# Substitutions in a minibinder against a nucleotidyltransferase family protein

The target is a nucleotidyltransferase family protein from Alphaproteobacteria.

Target sequence: MSAARLRAIVEGSPVLMDMLRAVQAVDLPDAWIAAGAIRSAVWDVLHGRPIDTGWADVDVLYFDGADTGKAREAAAEARLAELMPGLPWEVRNQARMHLKTGRPPYRDTEDGLRNFAETPTAVGVRLGEGGVEIIAPHGLDDLFACTVRPVFADDPQLMPFYHARMAAKRWDLKWEKVRILSFEP

Starting binder sequence: MEERSESERLKEMAEEYEKMLAFLEKRIENLKKQGGDEELEKELEEEYDEVKEALEQLAELQERLQ

In silico complex, binder last:
Amino acid sequence: MSAARLRAIVEGSPVLMDMLRAVQAVDLPDAWIAAGAIRSAVWDVLHGRPIDTGWADVDVLYFDGADTGKAREAAAEARLAELMPGLPWEVRNQARMHLKTGRPPYRDTEDGLRNFAETPTAVGVRLGEGGVEIIAPHGLDDLFACTVRPVFADDPQLMPFYHARMAAKRWDLKWEKVRILSFEP
Amino acid sequence: MEERSESERLKEMAEEYEKMLAFLEKRIENLKKQGGDEELEKELEEEYDEVKEALEQLAELQERLQ
């Protein structure tokens, strides 16, 4: 049910569909448009608004364990900017992201998404042979319920990161239906 | 019936943020020791700056409650 709703939102947006076609054309392995652009598009629709395409970044996550060089990320960003200028593309190989988090190495892009700090951000879309494909390792229920839930709720080392991030983002000020769940010490 | 005062809650949050700042500093230091990675270091530095800003806003709120 939520997957069909997300597909309808993406398919109904010419800008999002053009972005998916651009990422498809760059042809990175296991590549998905993910995170904030998708989360904000869903919340704009749930609030009866047109999708705001003024994103601070557009995250493209991919996975290639055989080539973790940053030159490939930069080349992909440059190609995306040629195909669809004016968007703040950020391309990140999930095969090297464990170095930032200190977690075990990821196995694919889905593992990267599984390790995001809050549930509604752990979502990705791509254009496959049968149309729009969705990846959501924590499901889509929180996203469509406008609920922000910490992924690492039982980790006292990482919960301060969630709290500080939510205090800085203030998504509930932009989208009034959004409820940010908290855990206090 | 132990309710924390708003002042006590803010103090606990500030301690939590200070621990996270120390954690992020250590992550950045470890990444540099492992040969460095300018893009990942920048992302960690941005996270550090977000926590630091949250801590500064918290300190302003604590001042207003006096």
């Amino acid at each position: 049910m939520s997957a069909a709703r997300l597909r309808a939102i993406v398919e109904g947006s010419p800008v999002l569909m053009d972005m998916l076609r651009a990422v498809q054309a760059v042809d990175l392995p296991d590549a998905w448009i993910a995170a904030g652009a998708i989360r904000s598009a869903v919340w704009d629709v749930l609030h009866g608004r047109p999708i705001d395409t003024g994103w601070a970044d557009v995250d493209v996550l991919y996975f290639d364990g055989a080539d973790t060089g940053k030159a490939r990320e930069a080349a992909a960003e440059a190609r995306l900017a040629e195909l669809m200028p004016g968007l703040p593309w950020e391309v990140r190989n999930q095969a090297r992201m464990h170095l930032k988090t200190g977690r075990p190495p990821y196995r694919d892009t889905e593992d990267g998404l599984r390790n995001f700090a809050e549930t509604p951000t752990a979502v990705g879309v791509r254009l496959g042979e049968g149309g729009v494909e969705i990846i959501a390792p924590h499901g889509l229920d929180d996203l469509f319920a406008c609920t922000v839930r910490p992924v690492f709720a039982d980790d006292p080392q990482l919960m301060p990161f969630y709290h500080a991030r939510m205090a800085a983002k203030r998504w509930d000020l932009k989208w009034e239906k959004v409820r940010i769940l908290s855990f206090e010490p | 019936m132990e309710e924390r005062s708003e002042s006590e809650r803010l103090k606990e949050m500030a301690e939590e943020y200070e621990k996270m700042l120390a954690f992020l500093e250590k992550r950045i230091e470890n990444l540099k020791k492992q040969g460095g990675d300018e893009e990942l270091e920048k992302e960690l530095e941005e996270e550090y700056d977000e926590v630091k800003e949250a801590l500064e806003q918290l300190a302003e709120l604590q001042e207003r409650l006096q």

All structures are computer models, and all binding effects are predicted from them rather than measured.

1. Introduced into the starting binder, Y17I in helix 1 and E39D in helix 2 are a predicted setback for binding. Neither sequence has a reliable placement on the target, so contacts cannot explain the difference. The starting binder remains the parent sequence.

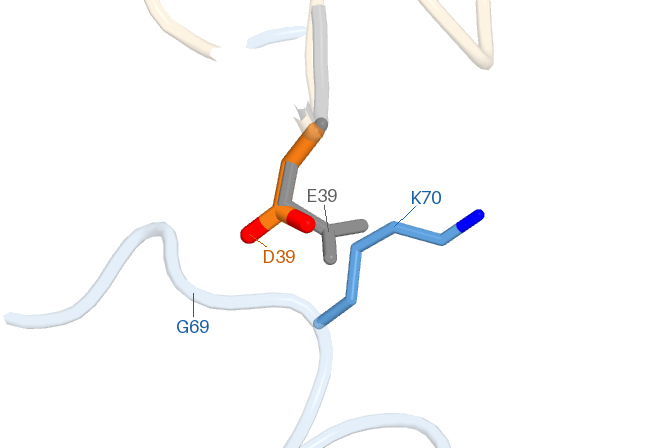
E39D near target G69 and K70, with the binders overlaid, the old side chain gray, the new one orange and target residues blue. Dashes in these pictures mark polar contacts in a single prediction; only those that persist from model to model count as bonds in the text.

2. Predicted binding after R9Y, E16T and Y17F in helix 1 and A54G in helix 2 is worse than that of the parent sequence. The binding mode is still uncertain, and none of the four substitutions is kept.

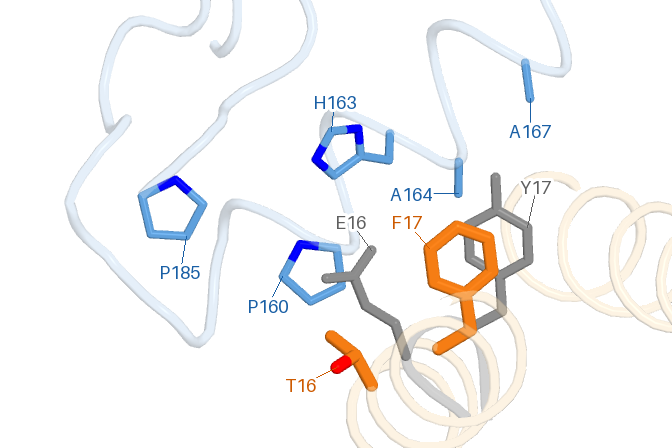
Y17F and E16T with target P160, H163, A164 and A167.

3. For E39D and E43D in helix 2, the computed outcome is positive for binding. The binder now adopts a defined position. Its D39 rests against target K70 and forms a salt bridge with it, despite the like charge of target E73 nearby. Binder D43 pairs with target R92 and K100. Both substitutions keep the negative charge, so the shorter side chains may position it better among these basic residues. This candidate becomes the parent sequence.

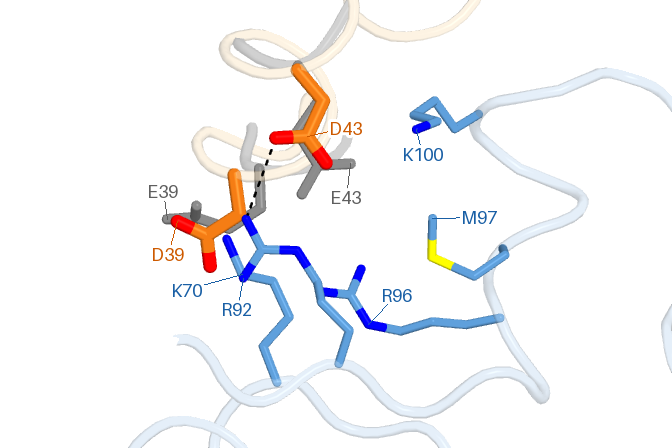
E39D and E43D with target K70, R92, R96 and K100.

4. The binder is altered by E16Y in helix 1 and K42E in helix 2, and its predicted grip loosens. In the parent sequence, E16 lies against target P160, while K42 has no lasting partner. The candidate cannot be placed with confidence, which leaves the cause open, and it is dropped.

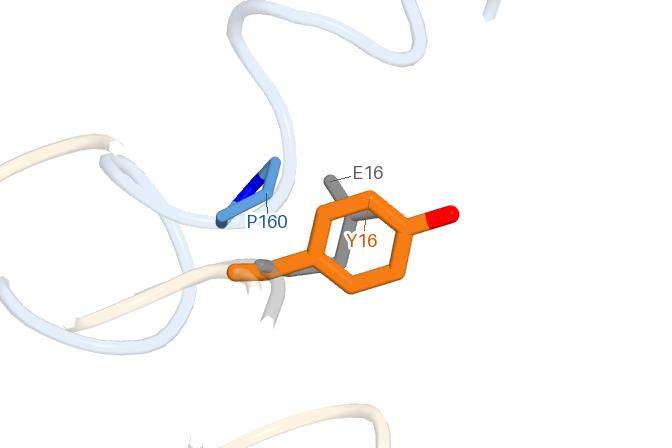
E16Y beside target P160.

5. Introduced together into helix 1, E16Y and I28H are a setback for predicted binding. Binder I28 had no stable target contact, and no dependable model shows whether Y16 preserves the contact of E16 with target P160. The parent sequence stands.

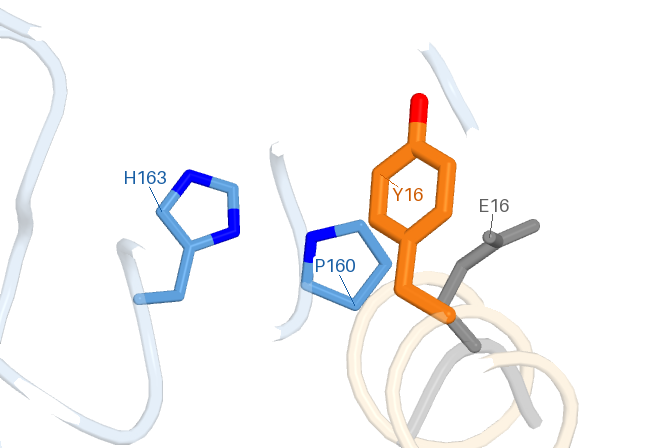
E16Y with target P160 and H163.

6. Modelled binding after R9K in helix 1 and E38D in helix 2 is on par with that of the parent sequence. K9 gives up the salt bridge of R9 to target E184, and D38, like E38, only grazes target K70. Binder D39 gains a salt bridge to target R96, while binder Y17, D37 and L40 each lose some packing. These changes may offset one another, and the candidate is not adopted.

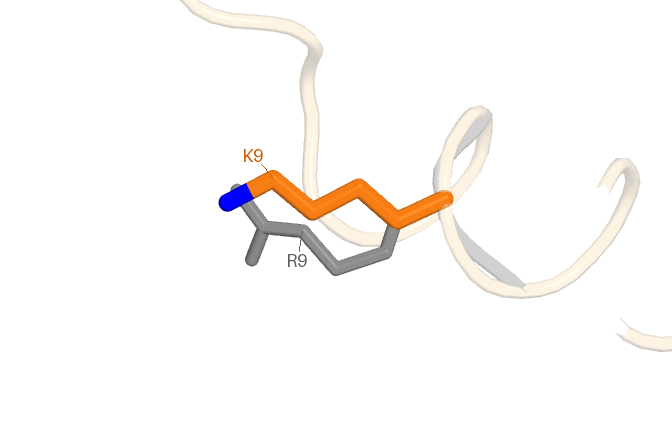
R9K with the binders overlaid and no target residue near enough to draw.

7. For E38D and L44E in helix 2, the computed outcome is negative, and the binder's placement becomes uncertain. L44 lay against target K100. Since E38D was part of a neutral candidate, suspicion falls on the loss of leucine, whose nonpolar surface can cover the hydrocarbon stem of a lysine. Neither substitution is kept.

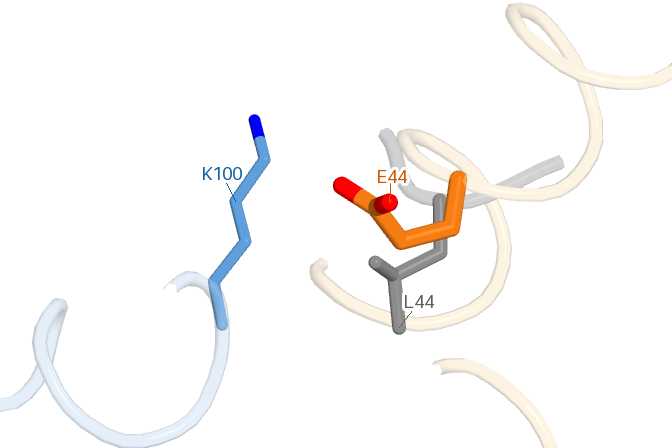
L44E beside target K100.

8. The binder is altered by E16Y, D37H, L40M and A54D, and its predicted grip tightens greatly. Its position on the target also shifts. In helix 1, Y16 touches target H163 as well as P160. In the loop, D37 formed salt bridges with target K70 and R96, whereas H37 lies against target L99. In helix 2, M40 keeps the leucine's contacts with target M97, L99 and K100 but not R96, and D54 loses the alanine's contact with target A164.

Binder M13, K19 and M20 gain packing against target A167, P160 and A164, respectively, while binder R9 and Y17 release target E184 and H163. Broader packing along helix 1 plausibly outweighs the lost salt bridges. No single substitution can take the credit, and E16Y also appeared in two poorer candidates. All four enter the parent sequence.

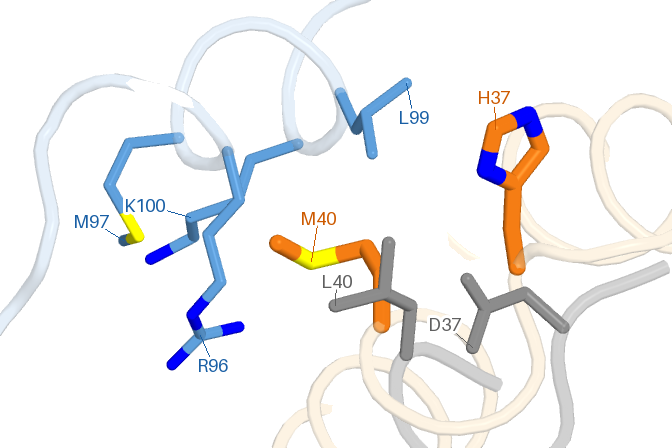
L40M and D37H with target R96, M97, L99 and K100, the old binder overlaid on the new pose.

9. Introduced into helix 1, Y16F and M20Y are a large predicted setback. F16 retains target H163 and Y20 retains target F161 and A164, but both lose target P160. Binder M13, F23 and L24 also lose packing, which suggests that the helix sits less well along its length. The parent sequence is unchanged.

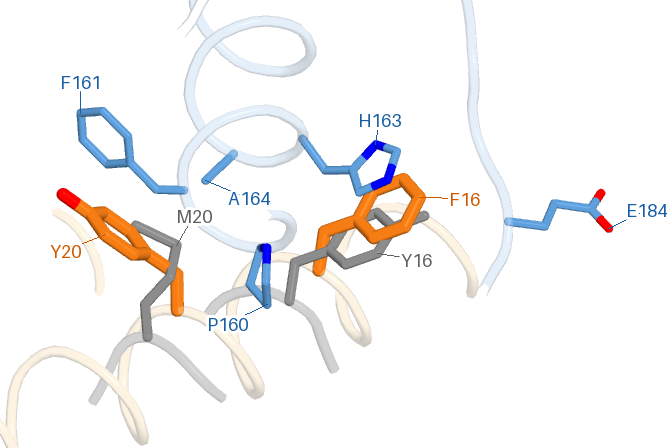
M20Y and Y16F with target P160, F161, H163 and A164.

10. Expected binding after E12K and Y17A in helix 1 is worse than that of the parent sequence. Position 12, previously free, now just brushes target E184, while A17 lacks the tyrosine's contact with target A164. Binder Y16 trades target P160 for A167 and F183, and binder R4 pairs with target E184, but binder M20 and F23 lose some packing. Removing the ring may let the helix settle less favorably. The candidate is dropped.

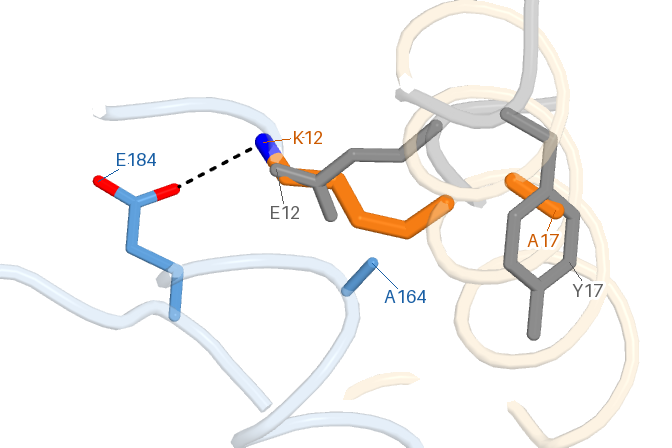
E12K and Y17A with target A164 and E184.

11. For K11R in helix 1 and K42E in helix 2, the computed outcome is positive. Neither lysine engaged the target steadily, nor does R11, but E42 forms a salt bridge with target K70. The charge reversal is the likelier cause, although it is not isolated. Its presence in the poorer candidate 4 suggests that any benefit depends on the surrounding sequence. Both substitutions are carried forward.

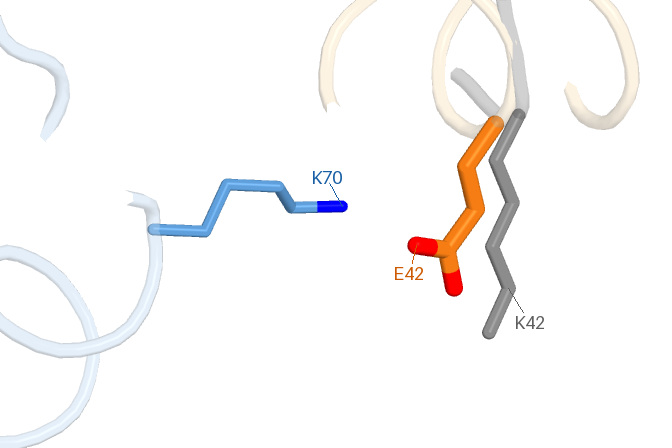
K42E beside target K70.

12. The binder is altered by M20Y and L44I, and its modelled grip loosens sharply. I44 preserves the leucine's contact with target K100. Whereas M20 spanned target P160, F161 and A164, Y20 touches only F161, and binder F23 and L24 both lose that ring. Binder M40 gains contact with target R96, apparently without compensating. The parent sequence stands.

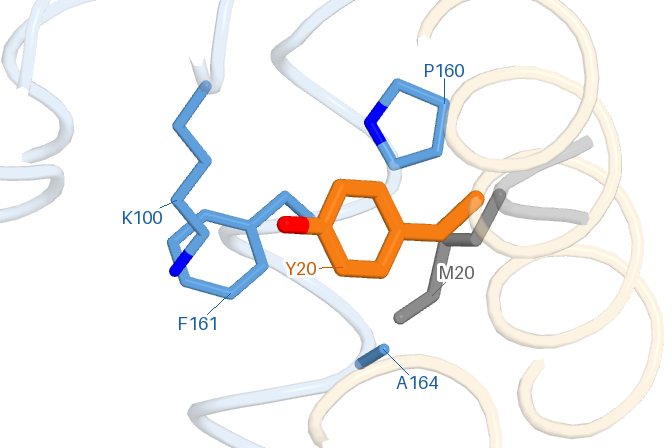
M20Y with target K100, P160, F161 and A164.

13. Introduced together, M20Y and M40E are a major predicted setback, and no reliable binding mode remains. Binder M40 nestled against target M97, L99 and K100, where a carboxylate could be costly to bury. Its effect cannot be separated from that of M20Y, and neither is kept.

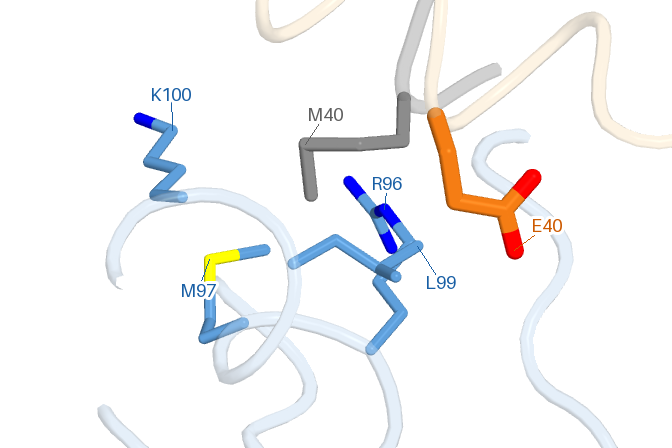
M40E with target R96, M97, L99 and K100.

14. Predicted binding after M1F at the N-terminus and M13I, K19H and L24M in helix 1 matches that of the parent sequence. Position 1 stays unengaged, and I13 keeps the contact with target A167. H19 retains target P160 and adds packing and a backbone hydrogen bond at target Q157. That gain may be cancelled as position 24 loses target F161 and binder M20 loses target P160. The parent sequence is retained.

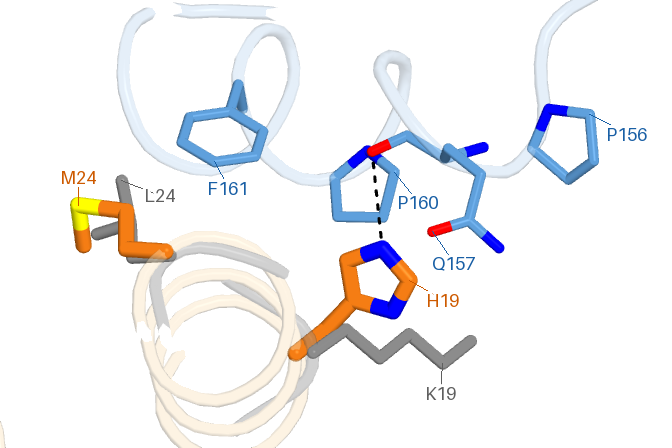
K19H and L24M with target P156, Q157, P160 and F161.

15. For L24F and R27L in helix 1 with D39A and E47P in helix 2, the computed outcome is strongly negative. In the parent sequence, L24 touches target F161, R27 and D39 hydrogen-bond to the target backbone at L99 and K70, respectively, and E47 pairs with target K100. The new side chains cannot make those polar bonds, and proline may disrupt helix 2. With no trustworthy placement, these causes cannot be distinguished. The candidate is dropped.

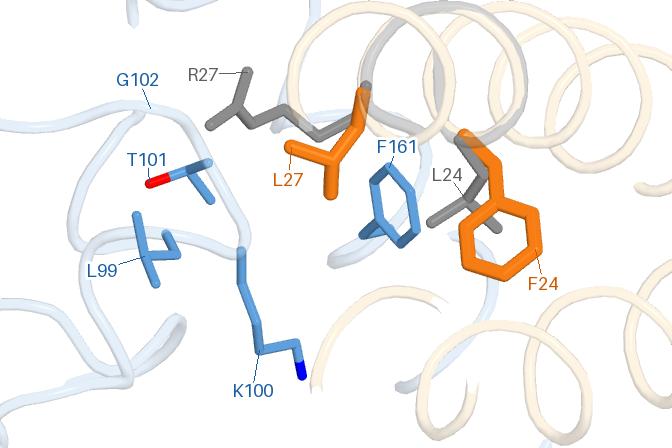
R27L and L24F overlaid on the parent pose, with target L99, T101, G102 and F161.

16. The binder is altered by R27F and E42D, and its predicted grip loosens greatly, leaving its position unresolved. Binder R27 lay along target T101 and G102 while donating a hydrogen bond to the backbone of target L99, which a phenylalanine side chain cannot do. The shorter D42 may also struggle to reach target K70. Neither substitution is kept.

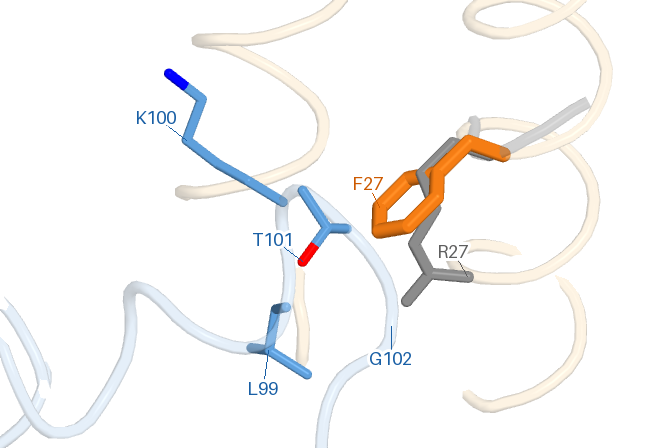
R27F overlaid on the parent pose, with target L99, K100, T101 and G102.

17. Introduced into the parent sequence, M20Y and E53A are a large setback for expected binding and are not retained. Position 53 in helix 2 has no steady partner before or after, which points toward M20Y. Y20 keeps target P160 and F161 but loses A164. Binder Y16 releases target P160, and binder F23 and L24 again release target F161.

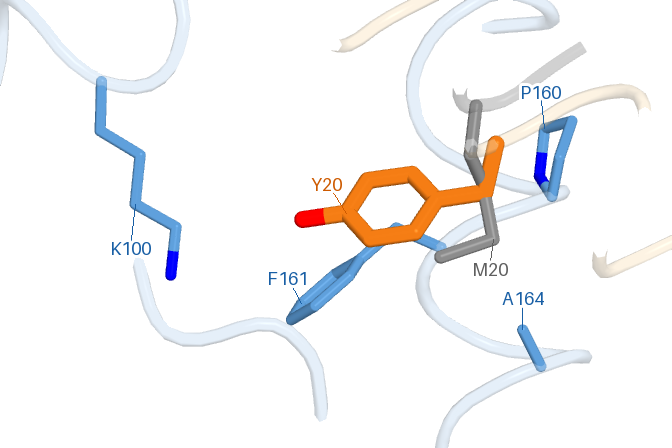
M20Y near target P160, F161 and A164.

18. Computed binding after M20Y and L65I is far worse than that of the parent sequence, which is retained. Position 65, at the end of helix 2, engages the target in neither form. Y20 contacts only target F161, which binder F23 and L24 lose once more. Although M20Y never appears alone, the repeated pattern suggests that its rigid ring disturbs neighboring packing that flexible methionine allows.

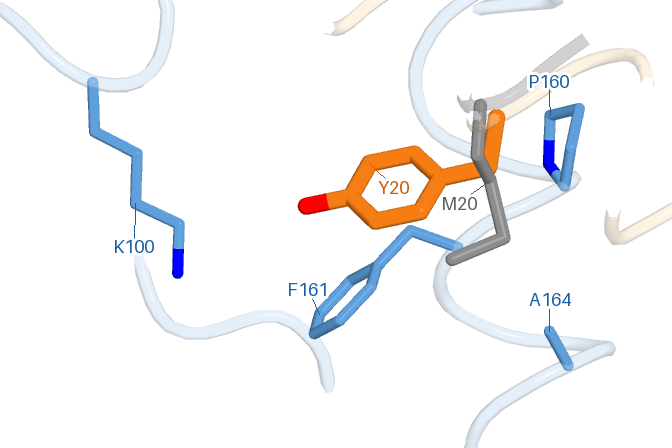
M20Y alongside target K100, P160, F161 and A164.

Candidate 11 is the best overall, carrying K11R, E16Y, D37H, E39D, L40M, K42E, E43D and A54D. It is predicted to bind far better than the starting binder, and its interface is modelled with confidence.

Final binder sequence: MEERSESERLREMAEYYEKMLAFLEKRIENLKKQGGHEDMEEDLEEEYDEVKEDLEQLAELQERLQ

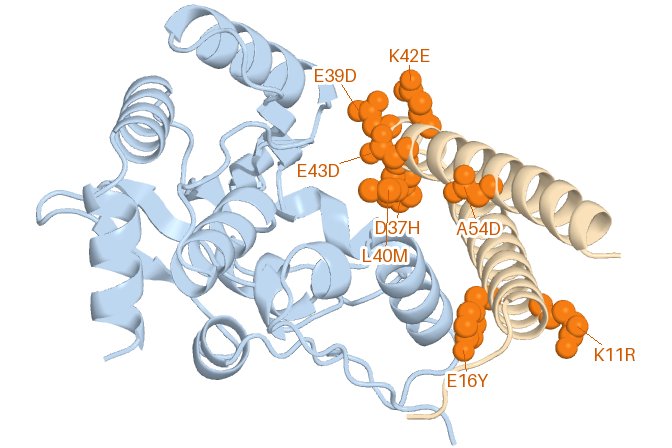
The final complex, with the target pale blue, the binder pale orange and side chains that differ from the start as orange spheres.

The predictions favor a binder that covers two regions of this target. The first, target P160, F161, H163, A164 and A167, takes mainly nonpolar and aromatic side chains from helix 1: methionine at 20, tyrosines at 16 and 17, and M13, F23 and L24 around them. In the second, binder L31, H37, M40 and L44 cover the patch formed by target M97, L99 and K100, while binder R27 supplies a hydrogen bond to the target backbone. Acidic residues suit the adjoining basic side chains, with binder D39 and E42 at target K70, D43 at target K70 and R96, and E47 at target K100.

The predictions most consistently disfavor tyrosine at binder position 20. With less certainty, because other substitutions could share the blame, they also disfavor alanine at 17, a nonpolar replacement for R27, glutamate at 40 or 44, and proline at 47.